Client: What is the target, and where does the binder sit?

Consultant: It is a halobacterial output domain-containing protein from Halorussus, possibly just one domain of it. The site combines strands with loops, including a stretch near the N-terminus. Structures and outcomes alike are computed predictions, with nothing measured in a lab.

Client: Here is the target: MSEKQQPPRSKSLLTHELEADQTPSEGVVAAVSAASESDPADIEPLAEAIDPDAVDALFADHYDGTPRGTGYVQFAYAGYDVVVSGDGLVSLLGDG

And the starting nanobody, numbered sequentially along its chain: QVKLQESGGGLVQPGGSLRLSCASSVPISDIYSMGWYRQAPGKQRELVAGIDFLGDTEYADSVKGRFTISRDDAKNTVFLQMNSLTTEDTAVYYCNAEKIERGGMNDYWGQGTQVTVSS

Predicted structure:
Amino acid sequence: MSEKQQPPRSKSLLTHELEADQTPSEGVVAAVSAASESDPADIEPLAEAIDPDAVDALFADHYDGTPRGTGYVQFAYAGYDVVVSGDGLVSLLGDG
Amino acid sequence: QVKLQESGGGLVQPGGSLRLSCASSVPISDIYSMGWYRQAPGKQRELVAGIDFLGDTEYADSVKGRFTISRDDAKNTVFLQMNSLTTEDTAVYYCNAEKIERGGMNDYWGQGTQVTVSS
């Protein structure tokens, strides 16, 4: 009884780990494609929701190879609440 | 692993105030949201107040206007200022953190601190 986990206030529908050669903006489209079971070509262009170059720049490693750090960016896209973390995770959140 | 340590609980008279603190073992900038829950004897644990990484807050209706949640990133600490306390506020208060990790959203909980409002 007391060991029963309560659901988090923020429910992750899907969490996608960025691949080494995948930009954050590419990972966002990949995550939405997977969650919606849609071809990327059939999904709303990301640029209509947020500047893809800006998202990529916020989480780019420094030029000397050091990680930019942690933190979150959140925006609405294609019917999802999308969260990108500095740890290289893209999460789609929903109302739990 | 996120470890949370609550402090500031105790015994207070009705109408009084208390300030709870929750220290995090990791930078709270790495945490998606933090909050306070409470559980009175014989009742279910309920959300009291929450604050996310943007600083946006939410409150249970029963505490709006009396309680204020805040964060101090430099101290890795979240606070709950509790004013105008009543006996209905008597409970164990738990700090909670939600962090996005591999496999999804994970919850972390403190051990709880007792707040007792009694004349």

Each variant is compared with the parent, the best design so far. Binder I51 in CDR2 grazes target R9, and R102 in CDR3 forms a salt bridge with target E17. With I51Y and R102L, would binding get stronger?

Consultant: No, it is predicted to weaken. Y51 finds no steady contact, L102 only brushes the target, and hydrogen bonds to target R9 and S10 disappear elsewhere. Losing the charge pair probably contributes.

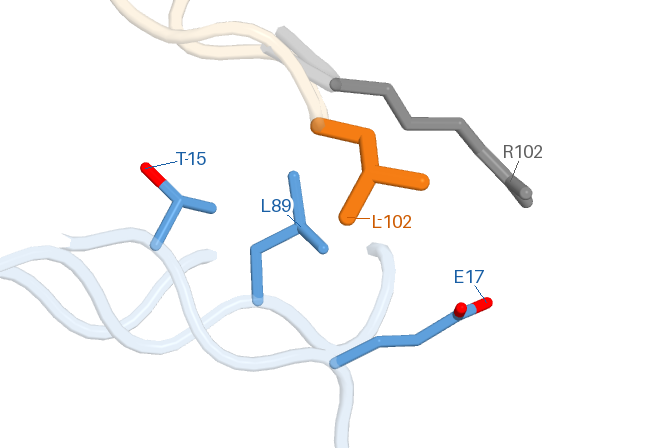
R102L near target T15, E17 and L89, with the old side chain gray, the new one orange and target residues blue. In every panel, a dashed line is a polar contact in that particular model; the text follows the consensus of the predictions, so the two can differ.

Client: Binder D30 in CDR1 hydrogen-bonds to target T70 and, through its backbone, Y72. F53 in CDR2 rests against target Y72 and Q74. True or false: D30F with F53P strengthens binding.

Consultant: False; predicted binding is far weaker, with no reliable placement. Proline may remove useful aromatic contact or distort CDR2, but neither substitution is isolated.

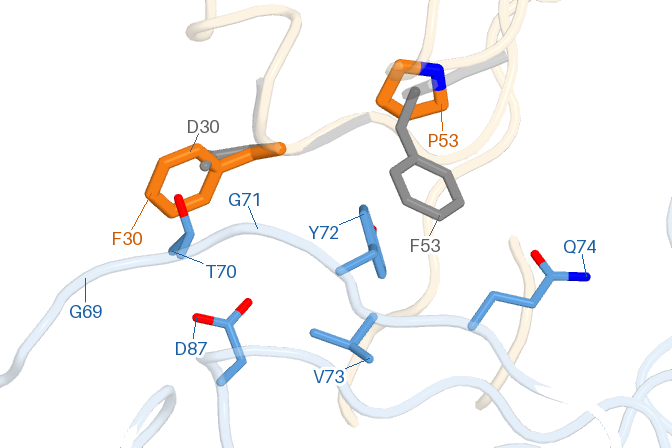
D30F and F53P overlaid on the parent's pose, near target T70, Y72 and Q74.

Client: Characterise D30H, R102K and D107W together. The old residues contact target T70 and Y72, E17, and P8, respectively.

Consultant: Impaired binding is predicted. H30 loses the T70 hydrogen bond, but K102 keeps the salt bridge and W107 still meets P8. Such similar contacts leave the cause unclear.

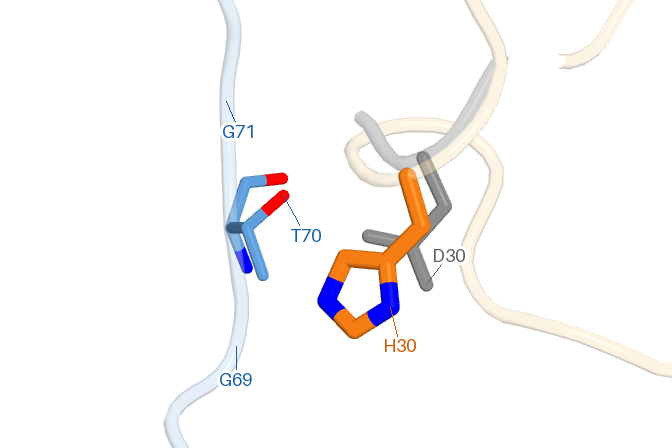
D30H near target G69, T70 and G71.

Client: Binder G50 skims target R9, and N96 in CDR3 hydrogen-bonds to it. Say we engineer in G50D and N96L. Gain, loss, or no real change?

Consultant: A predicted loss. Neither new residue holds R9, and binder S33, M34 and L47 also lose it. The arginine's pocket seems disrupted despite the added negative charge.

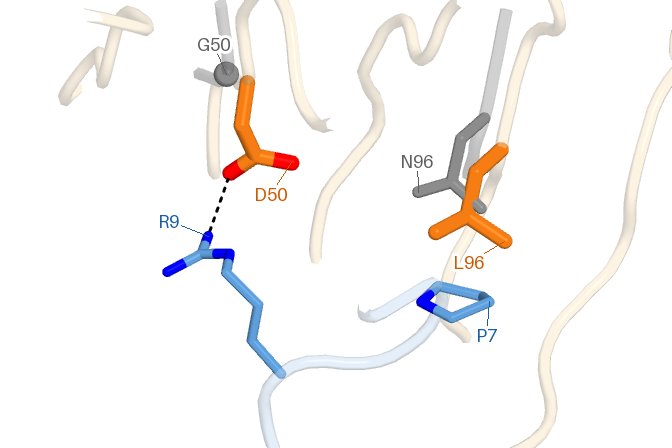
N96L and G50D near target P7 and R9.

Client: Binder S29 in CDR1 brushes target T70, G71 and Y72, while I100 in CDR3 lies against target Y72, V83 and S91. Is S29P with I100L an upgrade?

Consultant: Yes, a predicted upgrade, and the new parent. L100 trades V83 for L89 and gains a backbone hydrogen bond to Y72. P29 remains peripheral. Leucine may fit the strands better, or proline may steady CDR1.

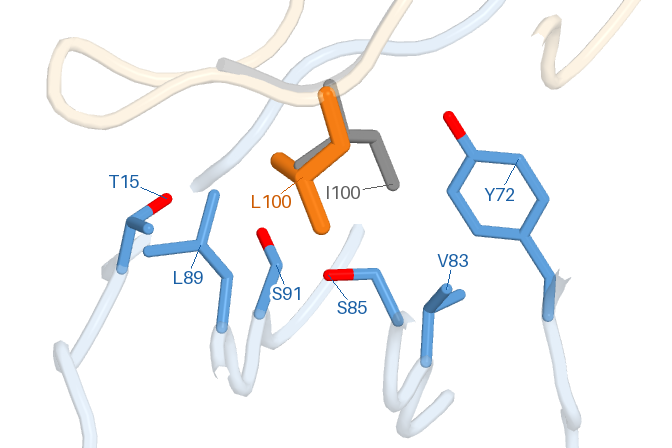
I100L among target Y72, V83, L89 and S91.

Client: Binder Y32 in CDR1 now contacts target S10, Y72, V83 and L93 and hydrogen-bonds to Q74. K99 in CDR3 pairs with target D87. Would Y32F with K99M bind more strongly?

Consultant: No, the prediction is weaker binding. F32 loses Q74, M99 loses the salt bridge, and L100 loses its backbone bond. The hydroxyl, the charge or both probably matter.

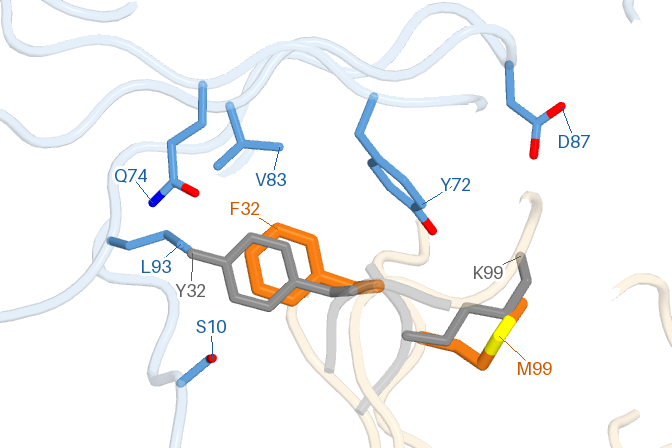
Y32F and K99M near target Y72, Q74 and D87.

Client: True or false: Y32G with I51L helps. These replace that tyrosine and the isoleucine grazing target R9.

Consultant: False; modelled binding falls sharply, with no dependable pose. Glycine removes a broadly contacting ring, the likelier cause.

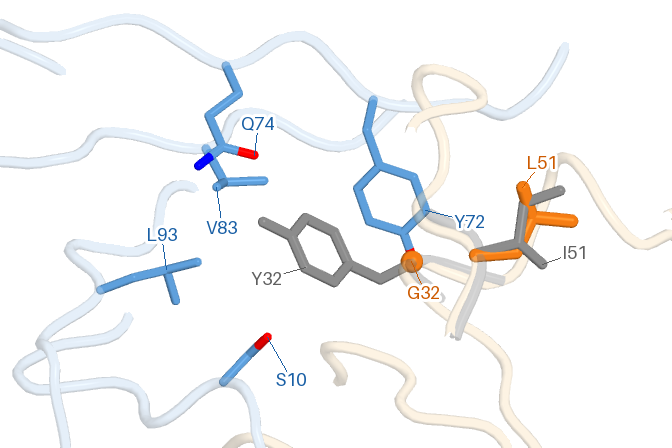
Y32G and I51L overlaid on the parent's pose, near target Y72, Q74 and V83.

Client: Characterise I51R, E101A and G104Q. The old residues only graze the target: I51 at R9, E101 at T15 and L89, G104 at S12 and T15.

Consultant: Severely impaired binding is predicted. The new side chains touch little. Binder G103 gains a backbone bond to target T15, but packing loosens at target Q74, L89 and E17. CDR3 may shift, though the contacts hardly explain so large a drop.

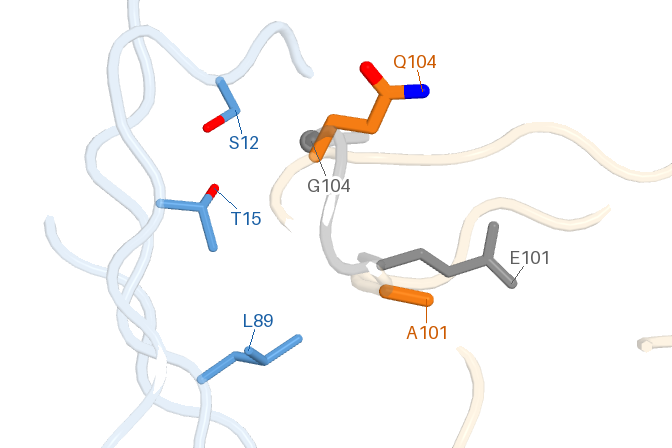
E101A and G104Q near target S12, T15 and L89.

Client: Binder D30 meets target T70 and Y72, N96 bonds to R9, and D107 touches P8. Gain or loss with D30Y, N96W and D107Y?

Consultant: A computed loss. W96 and Y107 press against R9, and Y107 bonds to the S10 backbone, but R9 loses hydrogen bonds from binder positions 33, 37 and 96. Y30 keeps only its backbone bond. The rings may crowd R9.

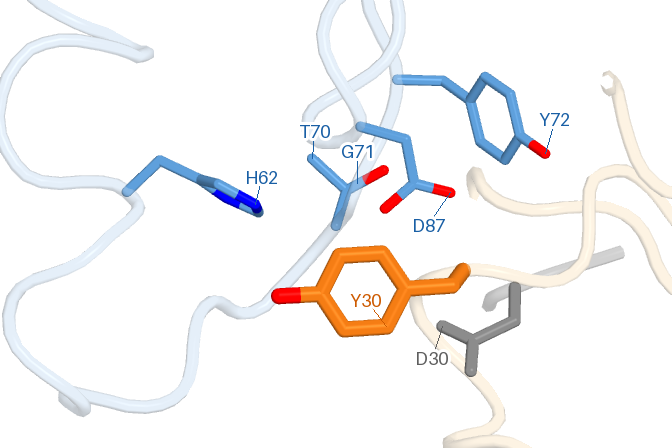
D30Y near target T70, G71 and Y72.

Client: Is D30S with G50N and L54N an upgrade? D30 has those same contacts, G50 skims target R9, and L54 in CDR2 has no steady partner.

Consultant: Yes, a predicted upgrade, so all three carry forward. S30 keeps just the backbone bond to Y72, N50 skims R9 and N54 stays free. The contacts don't explain the gain. Binder S33 and Y37 lose R9 here too, so their bonds appear dispensable.

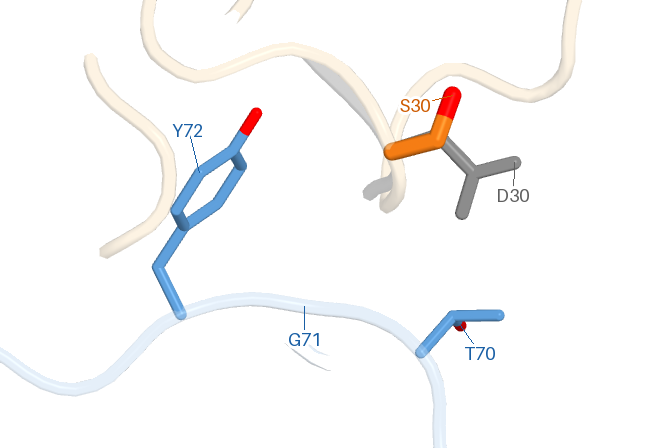
D30S near target T70, G71 and Y72.

Client: Binder S33 now has no steady contact, and K99 pairs with target D87. Would S33R with K99Q strengthen binding?

Consultant: No, it is expected to weaken. R33 bonds to target S10 but puts positive charge beside R9, while Q99 forfeits the salt bridge. Both look electrostatically unfavorable.

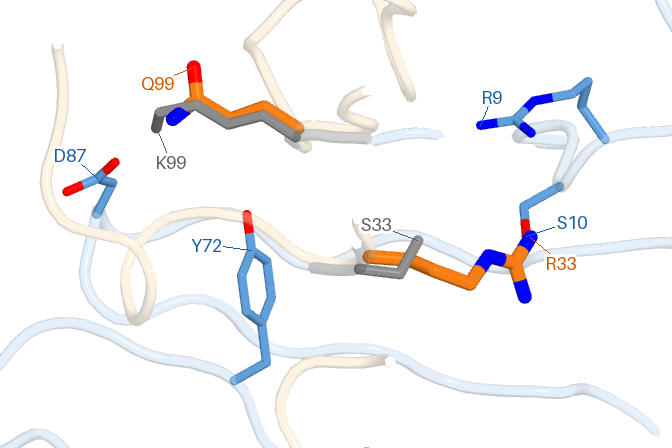
K99Q and S33R near target R9, S10 and D87.

Client: Binder Y32 contacts target S10, Y72, Q74 and V83, E98 in CDR3 hydrogen-bonds to R9 and S10, and R102 pairs with E17. True or false: Y32I, E98V and R102H improve binding.

Consultant: False; predicted binding collapses, leaving no trustworthy pose. Three polar anchors change at once, so blame cannot be apportioned.

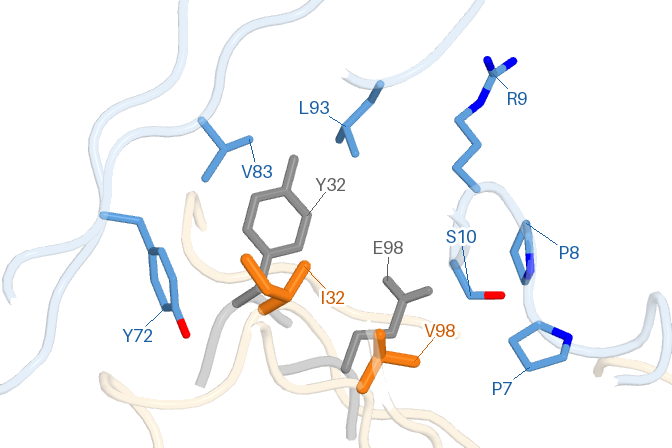
Y32I and E98V near target R9, S10 and Y72.

Client: Characterise P29D, S30D and R102Y. P29 brushes target T70 through Y72, S30 bonds to Y72, and R102 pairs with E17.

Consultant: Impaired, by prediction. D29 adds a backbone bond to G71, D30 regains T70, and Y102 lies against E17 and L89. These apparently cannot offset losing the salt bridge, proline or serine.

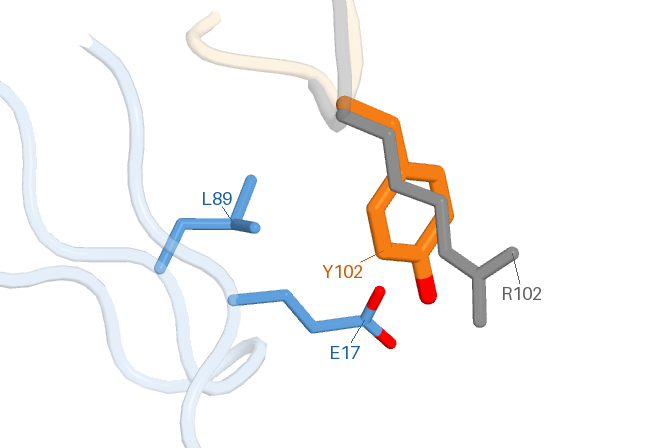
R102Y near target E17 and L89.

Client: Binder F53 rests on target Y72 and Q74, and D107 on P8. Gain or loss with F53L and D107T?

Consultant: A large predicted loss. T107 keeps P8, but L53 reaches only Y72. A flat ring probably covers that strand better, though threonine may share the blame.

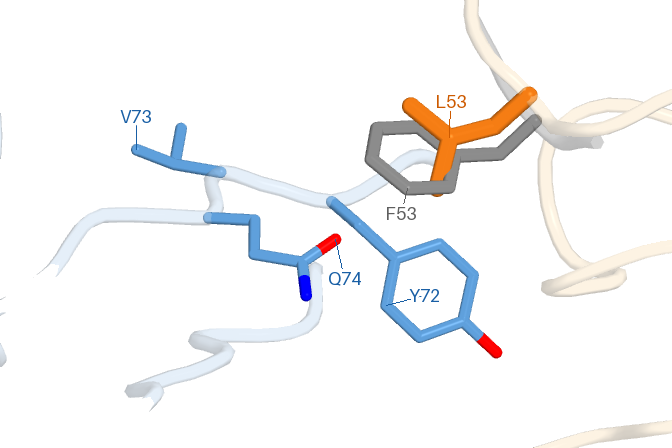
F53L near target Y72, V73 and Q74.

Client: Is Y32L with R102I an upgrade? Y32 spans target S10, Y72, Q74 and V83, and R102 holds E17.

Consultant: No, a steep predicted downgrade. L32 retains only Y72, I102 has no salt bridge, and L100 loses its backbone bond, although P29 gains one to target G71. Hydrophobicity alone seems insufficient at these positions.

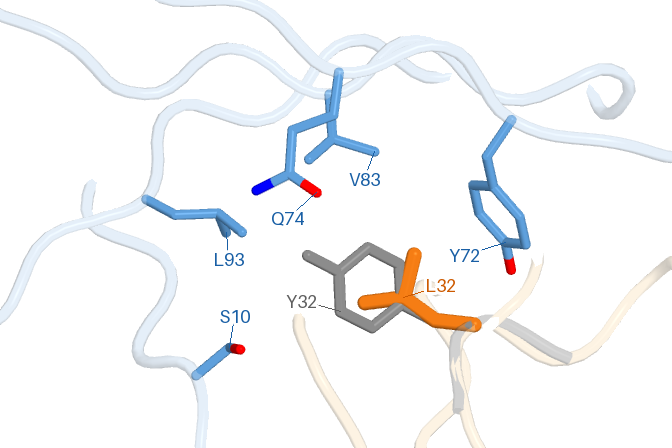
Y32L near target Y72, Q74 and V83.

Client: Binder I31 in CDR1 lightly touches target Y72, and R102 pairs with E17. Would I31K with R102H bind more strongly?

Consultant: No, it is predicted to be far weaker, without a credible pose. Histidine is shorter and mostly neutral, so probably pairs poorly with E17, and lysine may unsettle CDR1.

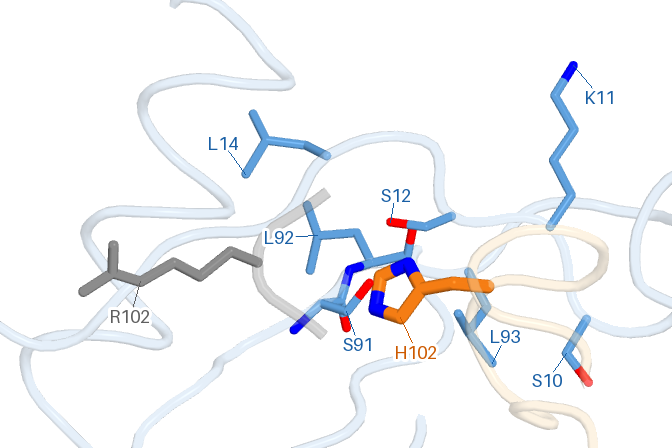
R102H overlaid on the parent's pose, with target S12, L14 and S91.

Client: Binder P29 skirts target T70 through Y72, and L100 contacts Y72, L89 and S91. True or false: P29R with L100I strengthens binding.

Consultant: False; computed binding is much weaker. R29 remains peripheral, while I100 keeps leucine's contacts and adds V83. The contacts offer no explanation; loop shape may matter.

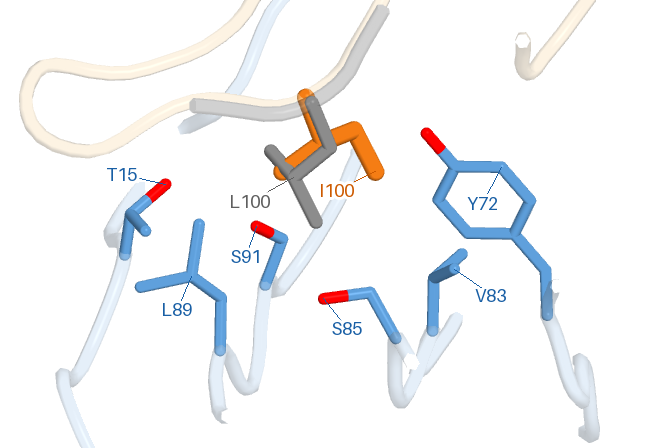
L100I among target Y72, V83, L89 and S91.

Client: Characterise Y32T, F53Y and E98D. Y32 and F53 both meet target Y72 and Q74, and E98 grips R9 and S10.

Consultant: Greatly impaired binding is predicted, with no reliable placement. Threonine lacks the ring, aspartate shortens the reach, and tyrosine adds a hydroxyl. Any could contribute.

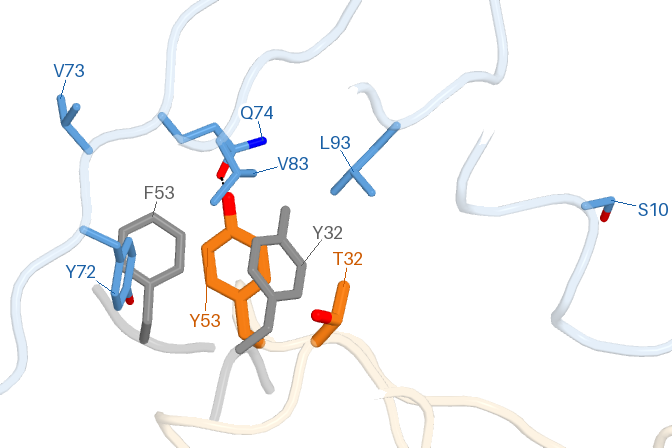
Y32T and F53Y near target Y72, Q74 and V83.

Client: Which design comes out best?

Consultant: The one carrying S29P, D30S, G50N, L54N and I100L. It has a confidently modelled interface and is predicted to bind far better than the start: QVKLQESGGGLVQPGGSLRLSCASSVPIPSIYSMGWYRQAPGKQRELVANIDFNGDTEYADSVKGRFTISRDDAKNTVFLQMNSLTTEDTAVYYCNAEKLERGGMNDYWGQGTQVTVSS

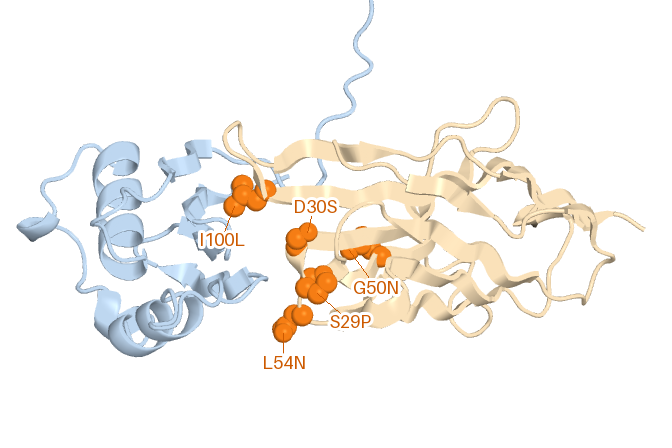
The final complex, target pale blue and binder pale orange, with side chains that differ from the start as orange spheres.

Client: So what does this target want?

Consultant: The predictions favor aromatic rings at binder 32 and 53 over target Y72 and Q74, with tyrosine at 32 bonding to Q74. Leucine suits 100, against target Y72, L89 and S91, and both it and S30 make backbone bonds to Y72. Proline at 29 accompanies the better designs.

Around that core, they favor complementary charge: binder K99 for target D87, R102 for E17, and E58 for R9, with E98 hydrogen-bonding to R9 and S10. Binder M105 and D107 cover target P8.

They disfavor shrinking the rings, neutralizing the salt bridges, and placing bulk or positive charge beside target R9. Because every variant combines substitutions, each positional preference remains an inference.